# Fitting a minibinder to a helical face of glutamyl-tRNA amidotransferase

How can a small protein grip a surface where charged and nonpolar groups lie side by side? This site on glutamyl-tRNA amidotransferase, from the Parcubacteria group, mixes alanine, leucine and tyrosine with arginine, lysine and glutamate. A binder must cover nonpolar surface without stranding charges away from water. All structures and binding changes here are computed by a model that rates predicted interfaces; none is measured.

Target sequence: MLQDTIAKELHEAMAAKNELRLSVFRLLSAAIHNREISERTKRRAGVALSDEEILQVVRGEMKKRNDAVEAYAAGGRHEAAAREREEAAVLALLLPPELSDAELAVFVEEGMRALGASSEAPSFGKLMGWLKGRVLGRASGERVLAAARKRLADA

Starting binder, 79 residues with three helices: DRYLRRYQRMLKRAKRFAKKLAKKGKKKGNPLLSSIAHRKASMMLYDFIAKVKAGDDGDDEDDEEEDNAEIDAIIEEGQ

Backbone model:
């Protein structure tokens, strides 16, 4: 469970007095809690967040750091930009590894097979929808699009 | 539930803090304070969560003058 991993990371950062990691995991814990309160209100039950929901929170927190990197760098605040970049890097370790080109091609082939059982290649839109549900953010939309387009051109 | 009401009040305070800091930063020509504002608001919420976990059932005073003073100090530092 990703939530257990995050709790362990926070505890270890506290014990090691690692200020960079402590900052990251304290703020991430607050963001997760905010999401839990929102879900509790909607569902009237205290249901633990899924790993996918926690990854959504992690990605949101990374976006905040990446936006700050750009703003600080544009303003000439390069030490602050570097600190935000380091925090984003810590958050990135919680994400599943990005798919290699070979791994992405395997998913594309699976989609072609699953959607094209009637001897015709699936439409681009159907393949893209299938891939987005399987890739789960482990490849950029541009990479997914390029892989799907290439495979359909070869069909 | 009492915790949910306490949390919602703290969330409102944190959002107000972030809005004031971002608005004053923009007025002073320092748009970087929007990023700082989000970080400060998140830390306020973390501190509240930690306080409640420690068993603090005390007051959740909303000290706007204290918040305004901190906002002014952050803007003066130019972070």
């Amino acid at each position: 469970m990703l939530q257990d991993t995050i709790a362990k990371e926070l505890h270890e950062a506290m014990a090691a007095k690692n200020e960079l990691r402590l900052s990251v995991f304290r703020l991430l814990s607050a963001a997760i809690h905010n999401r839990e309160i929102s879900e509790r209100t909607k569902r009237r039950a205290g249901v633990a967040l899924s790993d996918e929901e926690i990854l959504q929170v992690v990605r949101g927190e990374m976006k905040k750091r990446n936006d700050a990197v750009e703003a600080y760098a544009a303003g000439g605040r390069h030490e602050a930009a570097a600190r935000e970049r380091e925090e984003a890097a810590v958050l990135a370790l919680l994400l599943p590894p990005e798919l290699s080109d070979a791994e992405l091609a395997v998913f594309v082939e699976e989609g072609m097979r699953a959607l094209g059982a009637s001897s015709e290649a699936p439409s681009f839109g159907k393949l893209m929808g299938w891939l987005k549900g399987r890739v789960l953010g482990r490849a950029s939309g541009e990479r997914v699009l390029a892989a799907a387009r290439k495979r359909l051109a070869d069909a | 539930d009492r915790y949910l009401r306490r949390y919602q009040r703290m969330l409102k305070r944190a959002k107000r803090f972030a809005k004031k800091l971002a608005k004053k930063g923009k007025k002073k020509g320092n748009p970087l304070l929007s990023s700082i504002a989000h970080r400060k608001a998140s830390m306020m919420l973390y501190d509240f969560i930690a306080k409640v976990k420690a068993g603090d059932d005390g007051d959740d005073e909303d000290d706007e003058e204290e918040d305004n003073a901190e906002i002014d100090a952050i803007i003066e530092e130019g972070q």

## H38W

What happens when tryptophan replaces a histidine in the binder's second helix?

Prediction: H38W scores far above the start and is carried forward. H38 has no steady partner, whereas W38 lies against target K64 and R65. The broad ring probably covers the hydrocarbon stems of these charged residues. Binder S42 also gains contact with target L27.

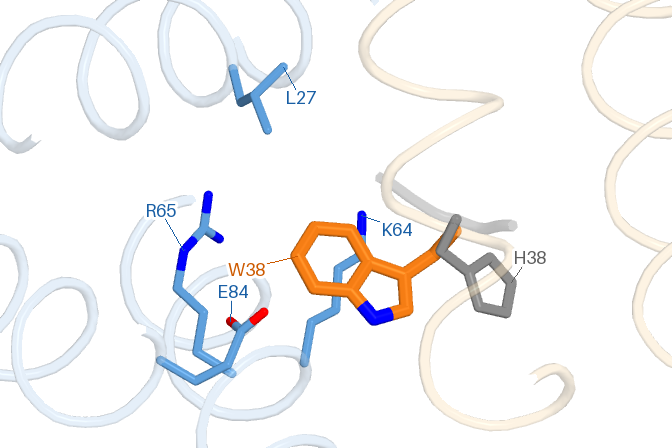
H38W beside target L27, K64, R65 and E84, with the old side chain gray, the new one orange and target residues blue. The close-ups each come from a single predicted structure, whose polar contacts are dashed; the text counts only contacts that most of the models share.

## S35A/G78N

What about alanine in helix 2 together with asparagine in helix 3?

Prediction: The pair is expected to help, and both edits stay. S35 only grazes target A68 and A71, while the less polar A35 settles against target A68 and Y72. N78 hydrogen-bonds to target R77, where glycine has no steady contact in the preceding design. Either edit could supply the gain.

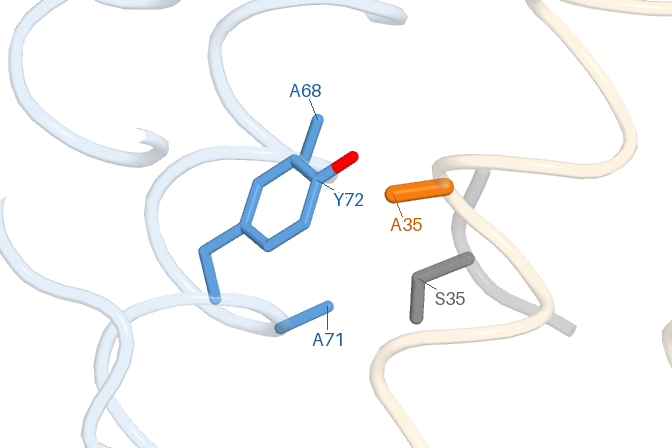
S35A beside target A68, A71 and Y72.

## R39P

How does proline compare with arginine in helix 2?

Prediction: R39P is far inferior by the score and is dropped. R39 forms salt bridges with target E84 and E87, hydrogen-bonds to target S23 and rests on target L27. The mutant cannot be placed confidently on the target. Proline removes the charge and may also distort the helix.

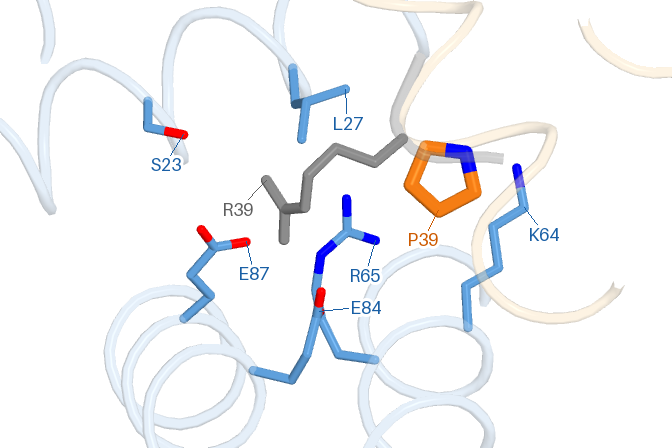
R39P with target S23, L27, K64, R65, E84 and E87.

## L32I/S34K

What follows from isoleucine and lysine early in helix 2?

Prediction: Predicted binding is improved, making this the best design so far. Like L32, I32 meets target Y72 and R77, but it also reaches target G75, and binder P31 gains target A74. S34 brushes target A71, while K34 has no steady partner. Better packing around isoleucine is plausible, though neither edit is tested alone.

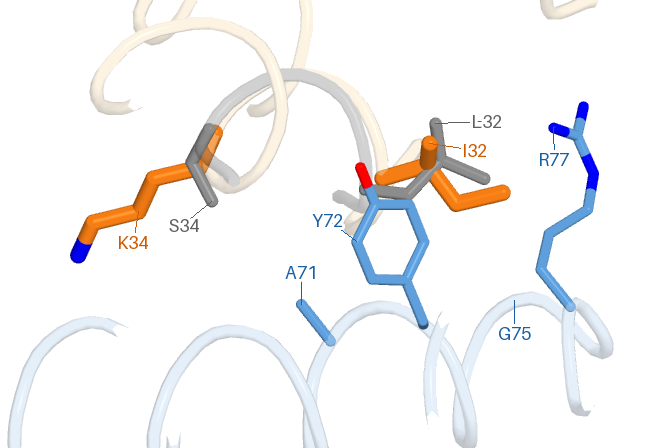
L32I/S34K near target A71, Y72, G75 and R77.

## P31I/Y46P

What if helix 2 loses one proline and acquires another farther along?

Prediction: This mutant scores below the best design so far and is set aside. I31 keeps proline's contacts with target A71 and A74. P46 touches target R26, L27 and A30 but lacks tyrosine's hydrogen bond to R26. That loss, or helix strain, may outweigh a new salt bridge from binder D47 to target R26.

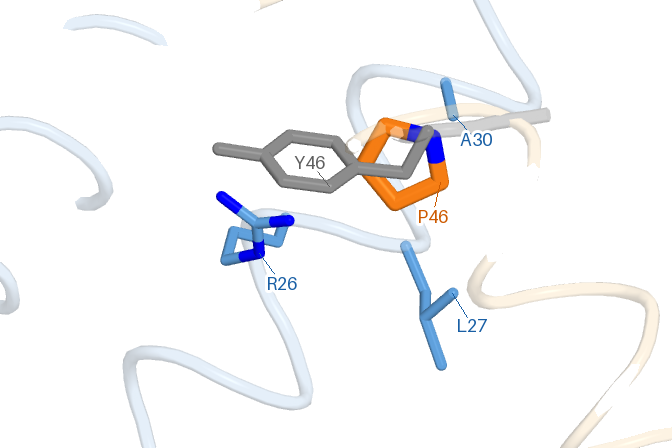
Y46P beside target R26, L27 and A30.

## Y3W/S42P

How does tryptophan in helix 1 fare alongside proline in helix 2?

Prediction: Predicted binding is sharply reduced, so neither stays. W3 contacts target H33 and I37 but loses tyrosine's hydrogen bond to H33. P42 only skims target L27, where serine sits snugly, and binder W38 loses target R65. Proline may disturb the helix, but the blame cannot be divided.

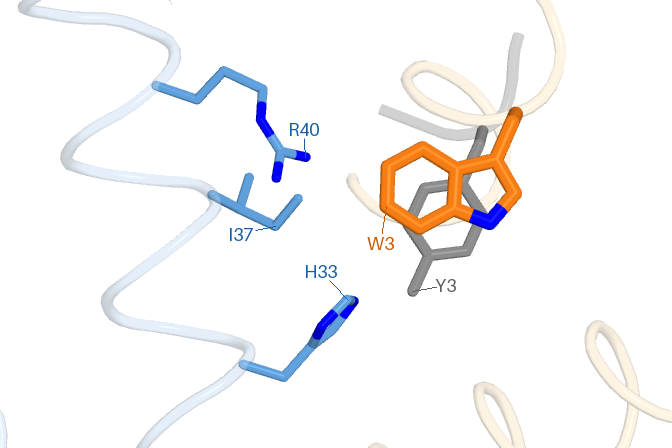
Y3W beside target H33, I37 and R40.

## M43Y/E64D

What do tyrosine in helix 2 and a shorter acid in helix 3 bring?

Prediction: Predicted binding is essentially unchanged, and the pair is not kept. Y43 preserves methionine's contact with target L27 and adds a hydrogen bond to target S23, perhaps merely replacing one to water. Binder position 64 has no steady partner either way.

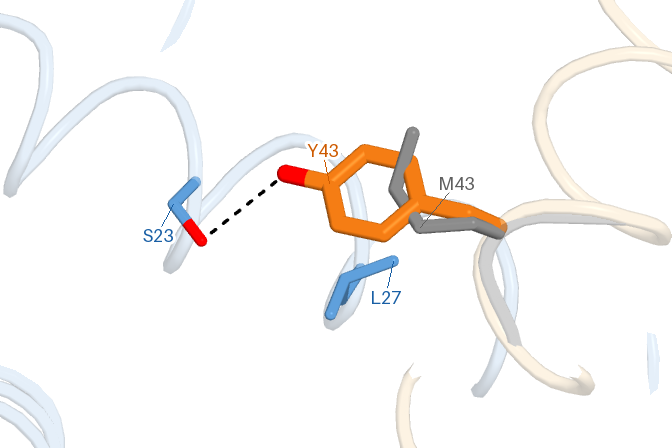
M43Y beside target S23 and L27.

## A35L/W38N

What if one side chain in helix 2 grows while another shrinks?

Prediction: The combination is expected to hurt and is discarded. L35 keeps alanine's contacts and adds target A71, but N38 gives up tryptophan's packing against target K64, R65 and A68. Given H38W alone, the missing ring is the likelier cause.

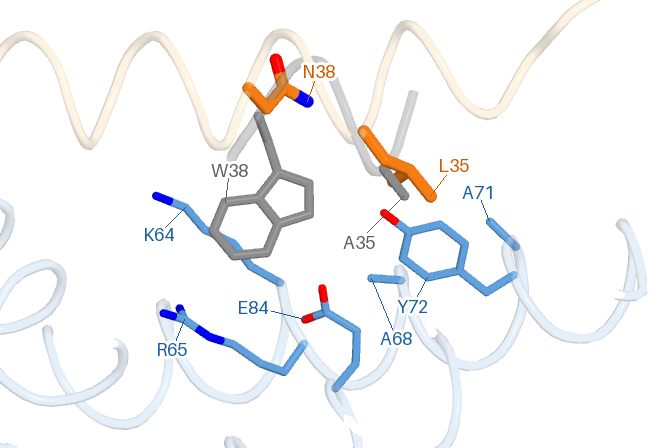
A35L/W38N with target K64, R65, A68, A71, Y72 and E84.

## D1N/R39I

What comes of removing side-chain charges at the binder's first residue and in helix 2?

Prediction: The mutant scores far below the best design so far and is dropped. D1 has only a glancing contact with target R40, whereas R39 pairs with target E84 and E87. Isoleucine cannot form those salt bridges, which may be why no reliable bound arrangement emerges.

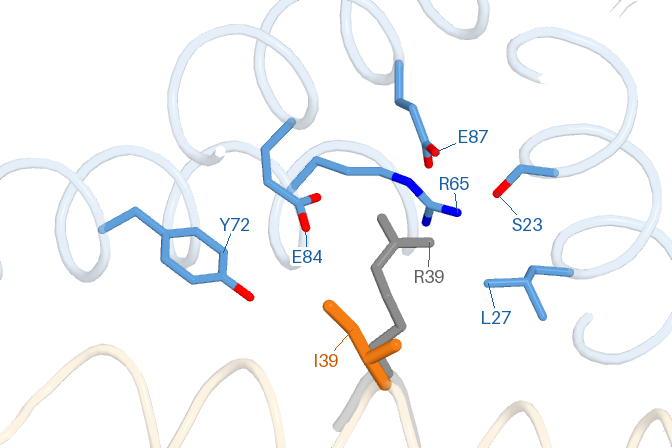
R39I, laid onto the earlier design's pose, with target S23, L27, R65, Y72, E84 and E87.

## Y3Q/A35Y

What if helix 1 gives up a tyrosine and helix 2 gains one?

Prediction: The exchange is predicted to impair binding and is not adopted. Q3 loses both packing and hydrogen bonding with target H33. Y35 adds contacts with target K64 and E84, including a hydrogen bond to E84, while binder I32 loses target R77. The additions apparently fail to offset the losses.

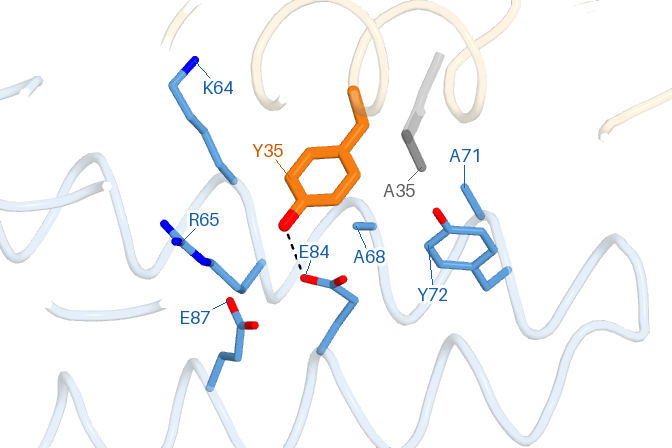
A35Y among target K64, R65, A68, A71, Y72, E84 and E87.

## G29N/E70L

How do asparagine in a binder loop and leucine in helix 3 fare?

Prediction: The score is about level, and neither is retained. Neither position steadily touches the target before or after, which probably explains the indifference.

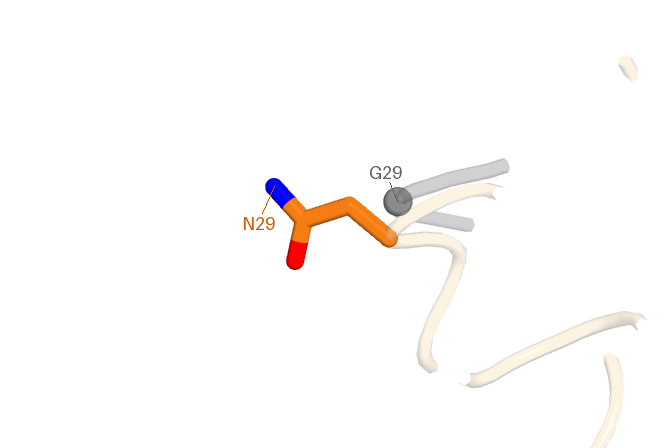
G29N, with no target residue near enough to draw.

## R39A

What does alanine do in place of the helix 2 arginine?

Prediction: R39A is predicted to impair binding severely and is rejected. Again the binder's placement is uncertain. Alanine suits helices, so backbone distortion is an unlikely common explanation. Proline, isoleucine and alanine all lack arginine's charged, hydrogen-bonding reach toward target S23, E84 and E87, suggesting that this network anchors the binder.

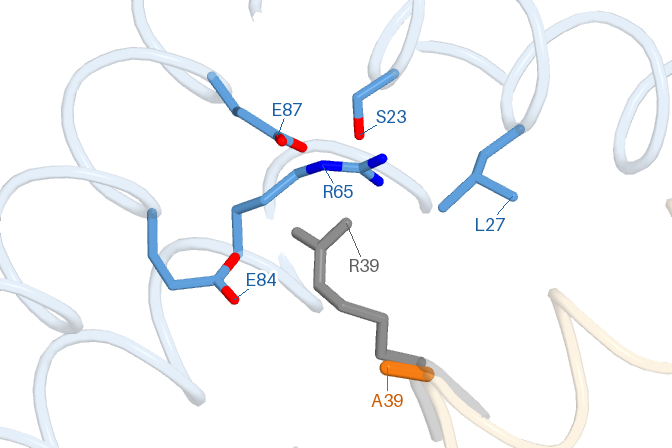
R39A, laid onto the earlier design's pose, with target S23, L27, R65, E84 and E87.

## L4H

Does it matter if histidine replaces leucine in helix 1?

Prediction: L4H scores about the same, and leucine stays. L4 rests against target I37, while H4 only brushes target I37 and T41. This packing seems to contribute little.

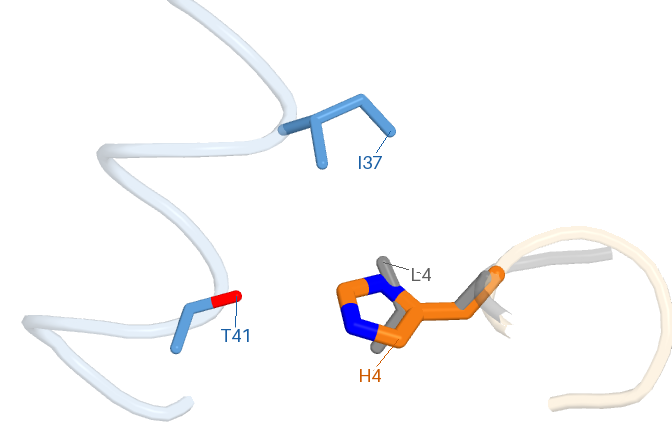
L4H beside target I37 and T41.

## I32S/N78L

What if helix 2 becomes more polar and helix 3 more hydrophobic?

Prediction: This mutant is inferior by the score and is left behind. S32 keeps target Y72 but loses isoleucine's reach to target G75 and R77. L78 lies against target R77 and hydrogen-bonds to it through the backbone, replacing asparagine's bond. Reduced coverage by serine may be responsible, though it is not isolated.

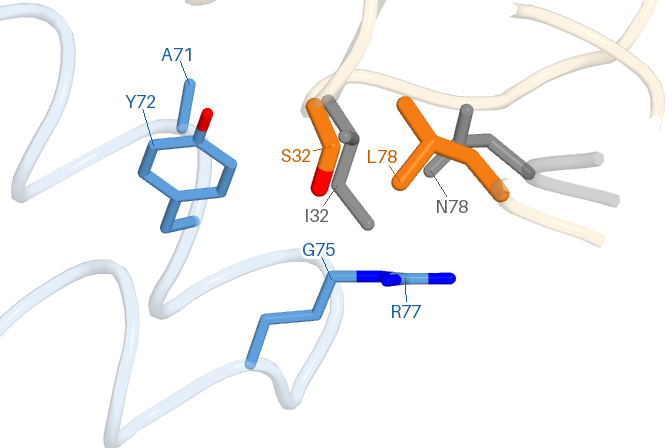
I32S/N78L near target A71, Y72, G75 and R77.

## A22I

What does a bulkier, branched residue do in helix 1?

Prediction: Predicted binding hardly moves, so alanine remains. Neither residue engages the target steadily. Binder P31 loses target A74, apparently at little cost.

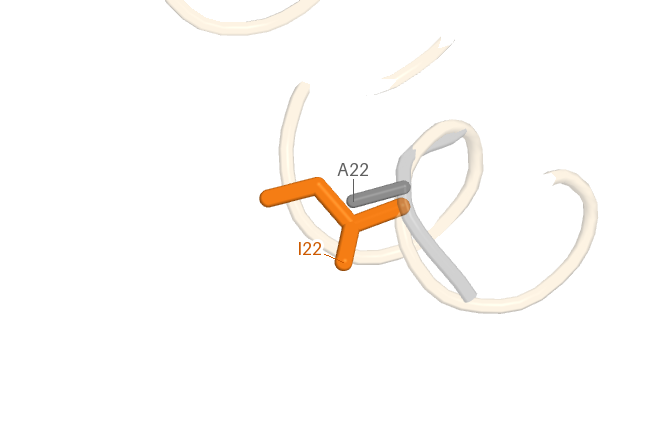
A22I, with no target residue close enough to show.

## Y3N/N78Q

How about asparagine in helix 1 with glutamine in helix 3?

Prediction: Predicted binding is reduced, and both edits are dropped. Q78 preserves the hydrogen bond to target R77, but N3 loses tyrosine's hold on target H33. That points toward binder position 3 without proving it.

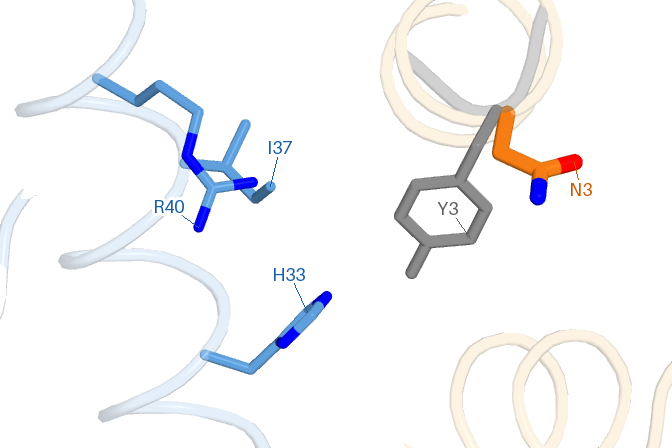
Y3N beside target H33, I37 and R40.

## P31Y/A35I

What happens with two larger side chains early in helix 2?

Prediction: The mutant roughly ties the best design so far, which stands. Y31 loses proline's contacts with target A71 and A74, while I35 adds target A71 to alanine's contacts. The effects may cancel, or both may be small.

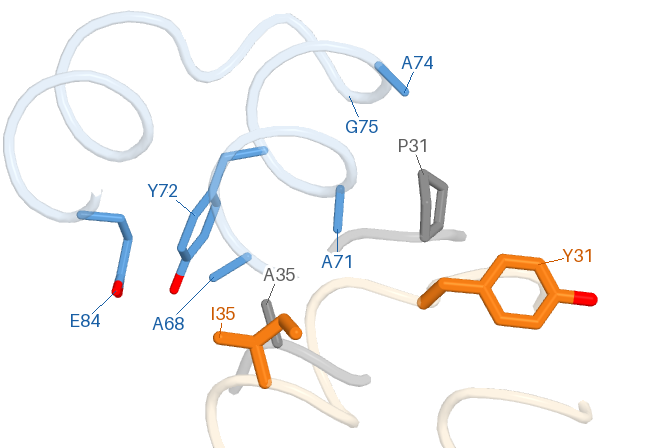
P31Y/A35I with target A68, A71, Y72, A74, G75 and E84.

## I49M

How does flexible methionine compare with isoleucine in helix 2?

Prediction: I49M is expected neither to help nor to hurt, and is not kept. Both residues cover target A30 and H33, suggesting that either nonpolar shape serves. Binder Y46 loses its hydrogen bond to target R26 and its contact with target A30, so those interactions appear dispensable.

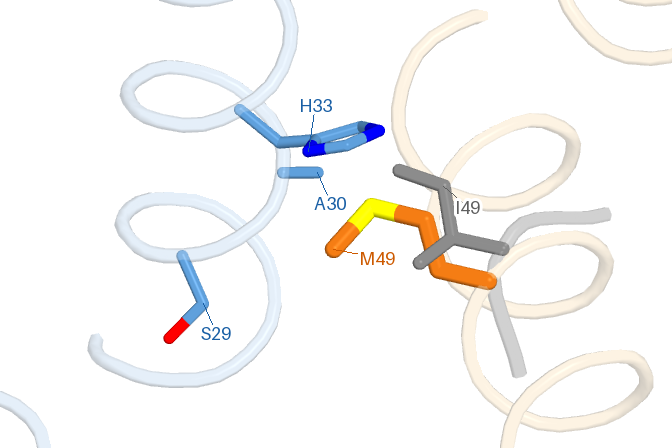
I49M beside target S29, A30 and H33.

## What does this target want?

The best design overall carries L32I/S34K/S35A/H38W/G78N. It scores far above the start, and its interface is predicted with confidence.

Final sequence: DRYLRRYQRMLKRAKRFAKKLAKKGKKKGNPILKAIAWRKASMMLYDFIAKVKAGDDGDDEDDEEEDNAEIDAIIEENQ

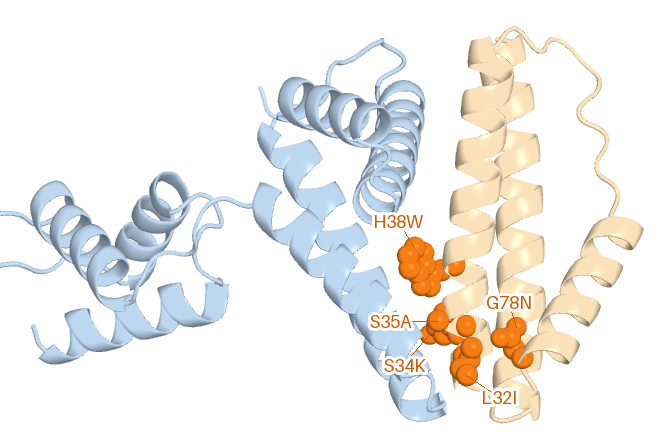
The final complex, with the target pale blue, the binder pale orange and side chains that differ from the start as orange spheres.

Above all, the predictions favor two neighbors on binder helix 2. Arginine at 39 bridges target E84 and E87 despite the like charge of nearby target R65, and tryptophan at 38 covers target K64, R65 and A68.

Paired edits give more tentative support to binder I32 against target Y72, G75 and R77, binder Y3 against target H33, and a hydrogen-bonding binder N78 near target R77. At binder position 35, alanine fits against target A68 and Y72, although isoleucine is tolerated in one pairing. Binder positions 4, 43 and 49 accept the alternatives tried.

The predictions disfavor removing binder R39 and, on the evidence of paired edits, placing proline at binder position 42 or 46 or putting smaller polar residues at binder position 3, 32 or 38.